The starting design is an antibody Fv that sits across a loop and the following helix of its target, the probable Brix domain-containing ribosomal biogenesis protein from Pyrococcus abyssi. All structures and outcomes here are computed, and none is measured.

Target: MMLITTSHRPTRRTRSFGHDLERVFPNSLYMTRGKKTIQELLMEAYDRGYERLLIINVWKGNPLKMTFIKVHPDDWGYLGYLYLHGVKLQREMGFRGLNPIREDMPLVVTTAKRVGLDHLAFAQVFSELTTGKFVPRGDKSLLSIADKYNTDVLAVIERHPRGIVVNFYRLDVTKERAVGPLINVKIWIMEDGRRWDYKEAFGIKVKPRRKEGEAEEGARKDSH

Starting design: VH: QVELVQSGAEVKKPGESLKISCKGSGYSFTDYWIGWVRQAPGKGLEWMGIIFPDDYDTRYSPSFQGQVTISADKSISTAYLQWSSLKASDTAMYYCARHSGKVTPAFDIWGQGTLVTVSS VL: DIALTQPASVSGSPGQSITISCTGTSKDVGGWNYVSWYQQHPGKAPKLMIYEVSNRPSGVSNRFSGSKSGNTASLTISGLQAEDEADYYCSSYAGNNTFVVFGGGTKLTVL

In silico complex, binder last:
Amino acid sequence: MMLITTSHRPTRRTRSFGHDLERVFPNSLYMTRGKKTIQELLMEAYDRGYERLLIINVWKGNPLKMTFIKVHPDDWGYLGYLYLHGVKLQREMGFRGLNPIREDMPLVVTTAKRVGLDHLAFAQVFSELTTGKFVPRGDKSLLSIADKYNTDVLAVIERHPRGIVVNFYRLDVTKERAVGPLINVKIWIMEDGRRWDYKEAFGIKVKPRRKEGEAEEGARKDSH
Amino acid sequence: QVELVQSGAEVKKPGESLKISCKGSGYSFTDYWIGWVRQAPGKGLEWMGIIFPDDYDTRYSPSFQGQVTISADKSISTAYLQWSSLKASDTAMYYCARHSGKVTPAFDIWGQGTLVTVSS
Amino acid sequence: DIALTQPASVSGSPGQSITISCTGTSKDVGGWNYVSWYQQHPGKAPKLMIYEVSNRPSGVSNRFSGSKSGNTASLTISGLQAEDEADYYCSSYAGNNTFVVFGGGTKLTVL
């Protein structure tokens, strides 16, 4: 239920990431940005019946930021932002040519079995950003969750030494491992003031030239 | 049968070091977080930090970052809270508590507490 | 941001219902469903009474119930009994590496 596009002048890697997301967000469309303004994108998303607009921002050739916008004719607005250490594309995970999901099924957002409260919190945030359905993991398998909620697609929030990972499963493709893309989040910010920052979570100092909400490319060493 | 057992009360002087312990039994120690909570005399509860014993992932409250060290030894199902140099203001009851990372994201099992008294 | 706001004390007679409030912000109580309540008798460790706003752990009486509206969570104790006399603490996830923030605590007196 999402229109996906990029900032102006995207790289091939950023376009590939947008197409990968199109294949794991049910009933979603990747659209070339071209010269379109945010207002034009919002009108196009509304006319097509999308609830969200996602913009993937680039810097120095890498997808560094995901901006989520609520689509509404009278009550649209920015919802939140993910700043990334990096991504791993579906083709880098060994998957090519996956079909978009055309069936009426939810994106389920859950966690790995062994996570902290900041991962549970981000699972809720990610479900709000994407209109996904948050399902607490507990002791349940991904297959049992997928069966209960009638879906083939799950976003699984996982632990990472320097961030929070989102990894996508397509159970119609394989039941054995994630298909990706993999998203390694270093900062997330909601417009309502909720936020998380890997530097504060892990006691890591970063160079002081960045304002709140912006990512520095040099700070993403060892991401993946 | 699930329990956390803490080390005994301590009486110390300012500037001394201290390491107190919290031993888990009756459950899979490496499957849960262990948190530390401080309660000064006549005061409320304060969260100090938390550790995941499986990989020693450790998170501190901003108020306690750099003031204490939280650690664990998963081979003996034990977590630790440590000061390098105690202050009189460290006089408090210290609880360890298990934090479920599954369906009960709260402190569901508590140790009996360790009273630390620091007086000059 | 450092502590959630609770009344310092509340009182009630046996058989009455009482409510303890816990007020935070949109960054904690208002933004998350990770609100918990703990009971602490004098000289004893805290005991979990409510988690995830309204869920009772096994072994906790159904006289204890939790709710939330906006930035305020509430613990309600119905059919008040002498053993309910204790200190009560709320807590919430607060984000930004703050897994837990506690309220200041409420002393419940049973008259």

Numbering is sequential along each chain. Binder residues are marked VH or VL, and unmarked residues are the target's. VH Asp31, Asp54, Asp55 and Asp57 form salt bridges with target Arg114 or Arg159. Aromatic VL side chains cover the helix from Leu117 to Val125, and VL loops also reach the stretch from Asp192 to Ala201. Each variant is compared with the template, the best design so far.

VH F52E/VL W32D makes two aromatic positions acidic. VH Phe52 lies against Arg114 and Arg159, while VL Trp32 contacts Ala121, Gln124, Val125, Trp188 and Arg194. The pair is predicted to be deleterious. No reliable pose emerges, but aspartate is probably a poor match for the largely nonpolar patch under the tryptophan.

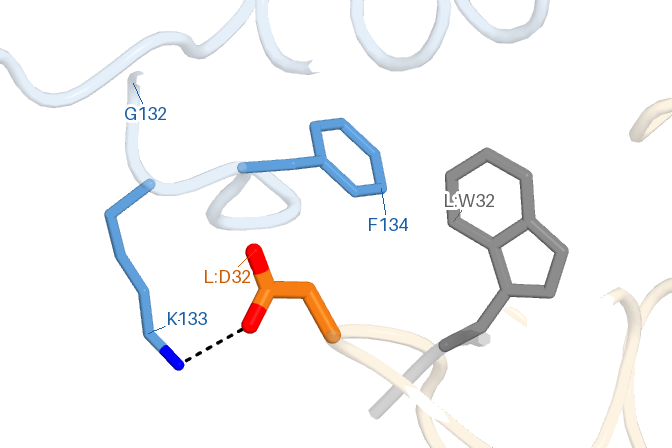
VL W32D, with the old binder laid onto the new pose, the old side chain in gray, the new in orange, and target Gly132, Lys133 and Phe134 in blue. These views use one predicted model apiece and draw its polar contacts as dashes; the text counts only contacts that most of the models share.

VH F52D/VL N96R replaces the same phenylalanine along with VL Asn96, which hydrogen-bonds to Glu200 and, backbone to backbone, to Arg195. Predicted binding is weaker. Both new charges look complementary to nearby target residues, but the placement is uncertain and the loss remains unexplained.

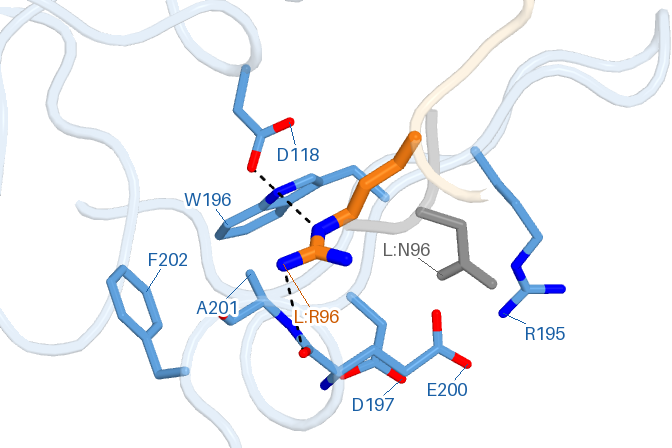
VL N96R with target Arg195, Trp196, Asp197 and Glu200.

VL Y93D exchanges a CDR-L3 ring that rests on Leu117, Asp118 and Ala121 for a short acid. It comes out behind in the prediction, without a dependable pose. Aspartate likely uncovers nonpolar helix surface and may repel Asp118.

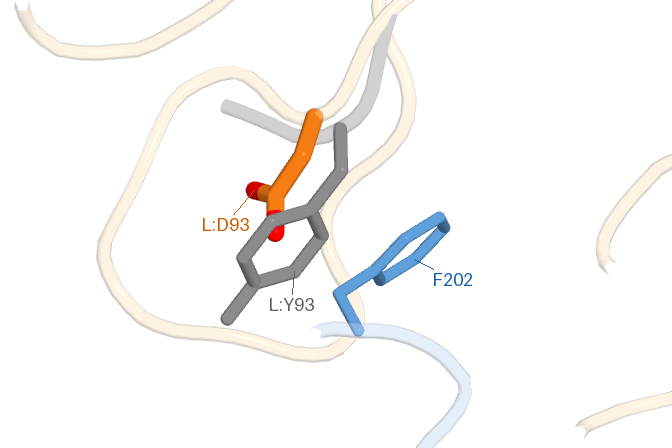
VL Y93D with target Phe202, the old binder laid onto the new pose.

VH F52Y/VL N96S adds a hydroxyl to the ring beside Arg114 and Arg159 and shortens the residue bonded to Arg195 and Glu200. The result is a predicted gain, and this variant becomes the template. VH Tyr52 keeps both arginine contacts. VL Ser96 retains a bond to Glu200, adds one to the Asp197 backbone, and fits against Trp196, Asp197 and Ala201. That closer fit may outweigh a lost bond from VL Tyr34 to the Leu120 backbone, though neither substitution is tested alone.

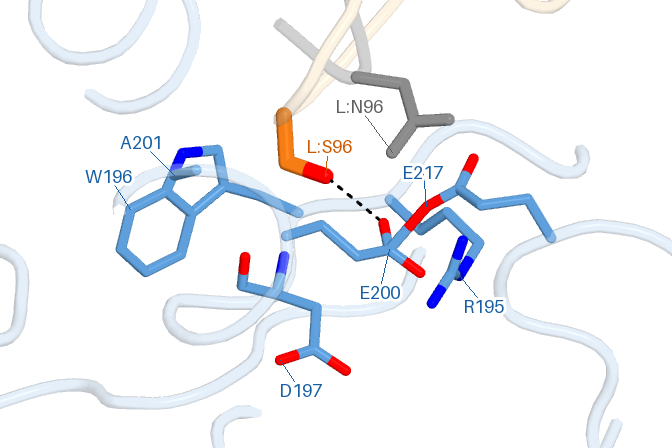
VL N96S with target Trp196, Asp197, Glu200 and Ala201.

VL S96N/F99L returns that serine to asparagine and puts leucine in place of VL Phe99, which lies on Gly116 and Leu117. A large predicted loss follows. With no trustworthy model of the complex, this variant alone cannot show which change is responsible.

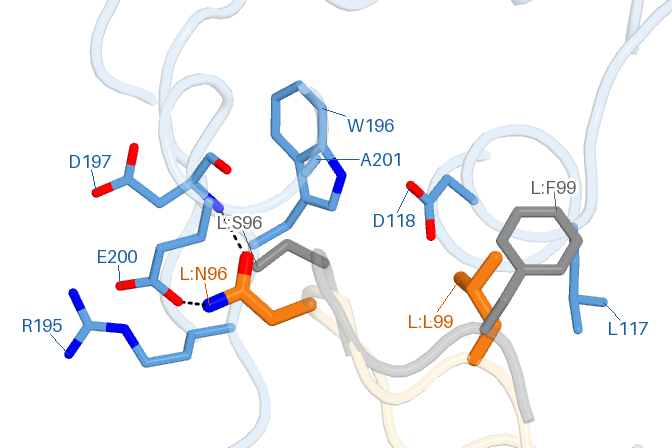
VL S96N/F99L with target Leu117, Asp118, Asp197 and Glu200.

VL F99L alone removes the ring from Gly116 and Leu117 while keeping VL Ser96. Predicted binding is much weaker, so this substitution is damaging by itself. The pose is again unresolved, but branched leucine presumably cannot reproduce the flat surface a ring offers the start of the helix.

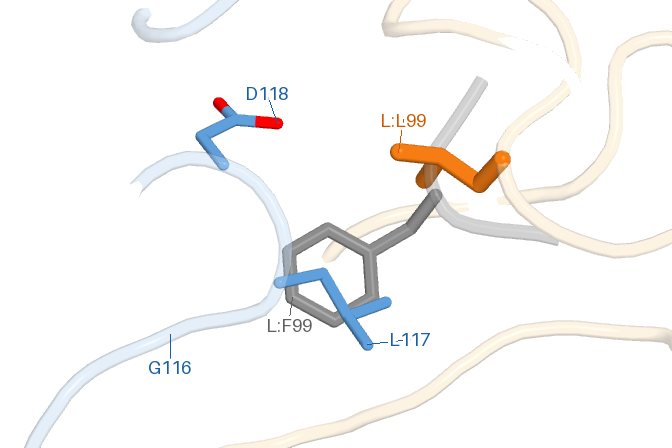
VL F99L with target Gly116, Leu117 and Asp118.

VL S26T adds a methyl group to a CDR-L1 serine that only grazes Asp192 and Arg194. It is predicted to be deleterious. Threonine engages them no better, while VL Gly31 loses its bond to Arg194, VL Trp32 its contact with Val125, and VL Tyr34 its contact with Leu120. Branching near the backbone may shift the loop.

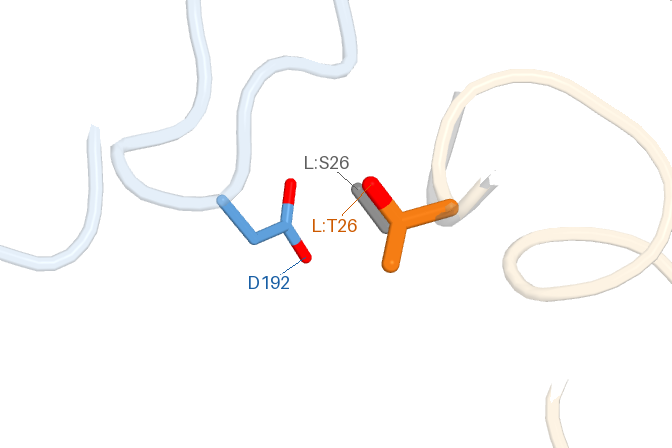
VL S26T with target Asp192.

VL S26K puts a long, basic side chain at the same position on the fringe of Asp192 and Arg194. It comes out far ahead in the prediction and is carried forward. The lysine lies against both residues. Its reach and its attraction to Asp192 plausibly outweigh the nearby positive charge of Arg194.

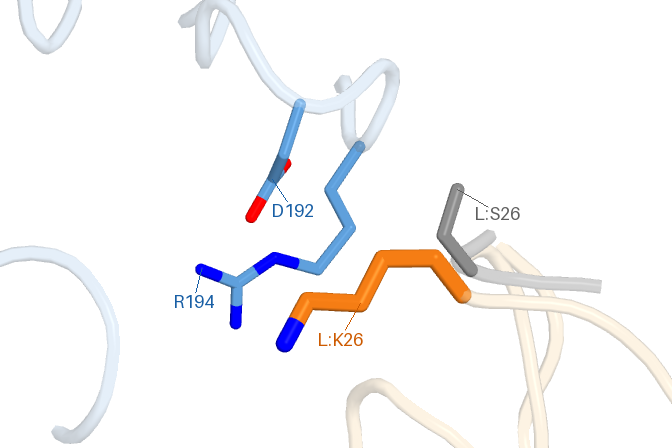
VL S26K with target Asp192 and Arg194.

VL W32V/Y93W shrinks the residue spanning the helix, Trp188 and Arg194, and enlarges the ring over Leu117, Asp118 and Ala121. The predicted loss is large, and the binder has no well-defined placement. Valine may leave a gap, tryptophan may crowd the helix, or both.

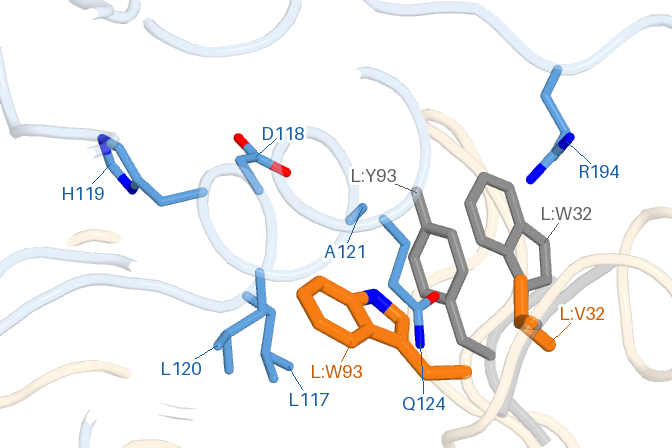
VL W32V/Y93W with target Leu117, Asp118, Ala121, Gln124 and Arg194, the old binder laid onto the new pose.

VL W32K/Y34M substitutes flexible chains for that same tryptophan and for the tyrosine covering Leu117 and Leu120. This variant falls far behind in the prediction. Its contacts cannot be assigned reliably, but removing both rings probably strips the helix of much of its cover, and lysine could repel Arg194.

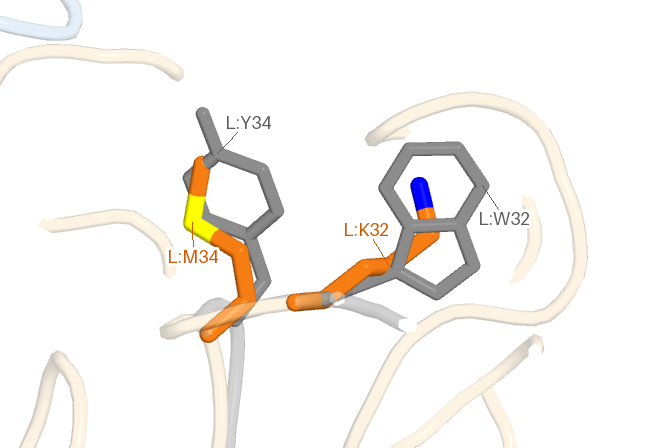
VL W32K/Y34M, the old binder laid onto the new pose, with no target residue close enough to draw.

VL K27H changes a lysine that leans on Gly193. It is predicted to be strongly deleterious. Histidine keeps the contact and adds a hydrogen bond to the Gly193 backbone, and other contacts appear elsewhere. However, VL Lys26 parts from Arg194, and both VL Gly31 and VL Trp32 lose Gln124. The seating of CDR-L1 as a whole seems to matter more than an added bond.

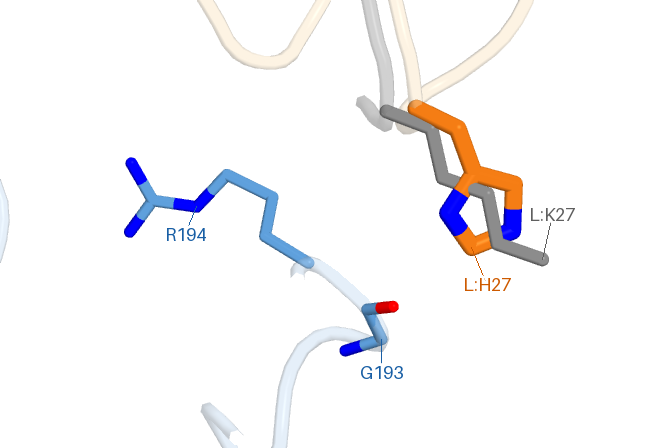
VL K27H with target Gly193 and Arg194.

VH K102Q/VL W32Y neutralizes a CDR-H3 lysine that touches Gly138 and forms a salt bridge with Asp139, and reduces the ring between the helix and Arg194. Predicted binding is stronger, and both substitutions enter the template. VH Gln102 hydrogen-bonds to the backbones of Ala112, Lys113, Arg137 and Gly138 and contacts Val115 and Leu120. VL Tyr32 keeps only Ala121 and Arg194. The glutamine's bonds may compensate for the lost salt bridge and smaller ring, but the two effects are not separated.

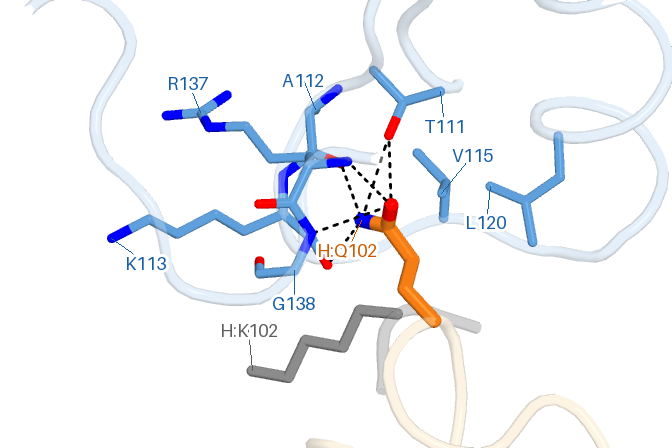
VH K102Q with target Ala112, Lys113, Arg137 and Gly138.

VL G31Q/F99L adds a side chain to a glycine whose backbone bonds to Gln124 and Arg194, and replaces the ring on Gly116 and Leu117. The outcome is a large predicted loss with no credible pose. Since VL F99L was costly alone, this says little about the glutamine.

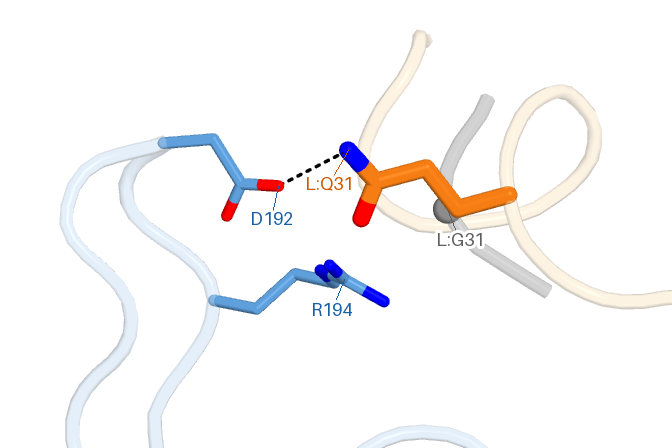
VL G31Q with target Asp192 and Arg194.

VH Y52Q/VL F99Y trades the ring against Arg114 and Arg159 for an amide and adds a hydroxyl to the ring on Gly116 and Leu117. The pair is predicted to be beneficial and is kept. VL Tyr99 hydrogen-bonds to the Leu117 backbone and contacts Leu117 and Asp118, whereas VH Gln52 only skims the arginines. VL Lys26 gains a salt bridge with Asp192, and VH Gln102 gives up some contacts while pairing its backbone with that of Gly138. A ring with an added polar anchor is a plausible source of the gain, although neither change is isolated.

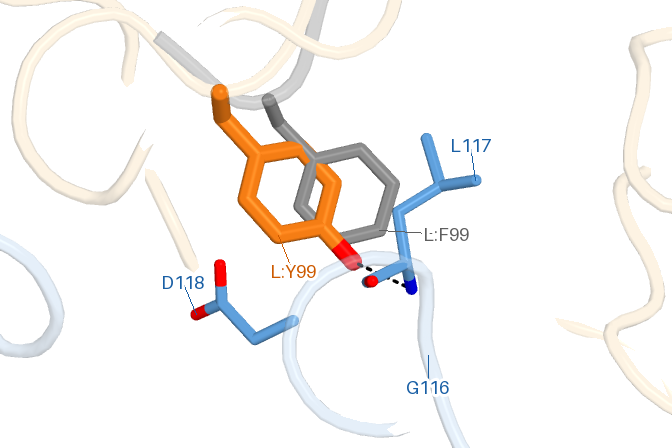
VL F99Y with target Gly116, Leu117 and Asp118.

This template is the best design overall. It carries VH F52Q/K102Q and VL S26K/W32Y/N96S/F99Y, with a confidently modelled interface and much stronger predicted binding than the start.

Final design: VH: QVELVQSGAEVKKPGESLKISCKGSGYSFTDYWIGWVRQAPGKGLEWMGIIQPDDYDTRYSPSFQGQVTISADKSISTAYLQWSSLKASDTAMYYCARHSGQVTPAFDIWGQGTLVTVSS VL: DIALTQPASVSGSPGQSITISCTGTKKDVGGYNYVSWYQQHPGKAPKLMIYEVSNRPSGVSNRFSGSKSGNTASLTISGLQAEDEADYYCSSYAGSNTYVVFGGGTKLTVL

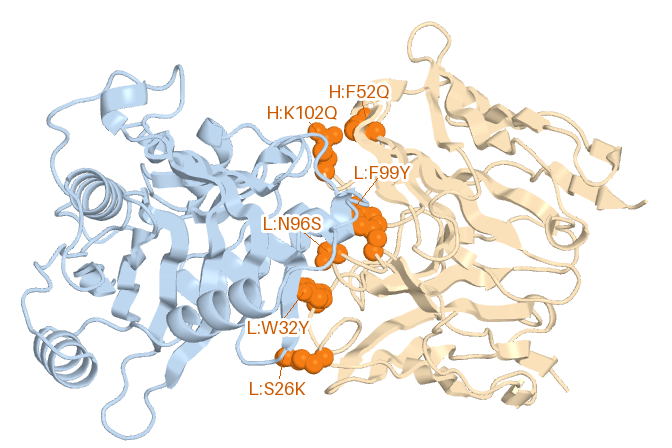
The final complex, with the target in pale blue, the binder in pale orange, and side chains that differ from the start as orange spheres.

The predictions favor aromatic cover for the helix from Leu117 to Val125, supplied by VL positions 32, 34, 93 and 99. Tyrosine serves at each, with single-substitution evidence for a ring only at VL 93 and 99. Beside the helix, they favor lysine at VL 26, reaching Asp192, and retaining lysine at VL 27. Paired substitutions also support a small hydrogen-bonding residue at VL 96 and a neutral amide at VH 102. VH 52 appears not to need a ring, and the VH aspartates facing Arg114 and Arg159 remain untested.

The predictions argue against aspartate at VL 93, leucine at VL 99, and substitutions that loosen CDR-L1, such as threonine at VL 26 or histidine at VL 27. Less directly, they discourage charged or aliphatic replacements for the rings at VL 32 and 34.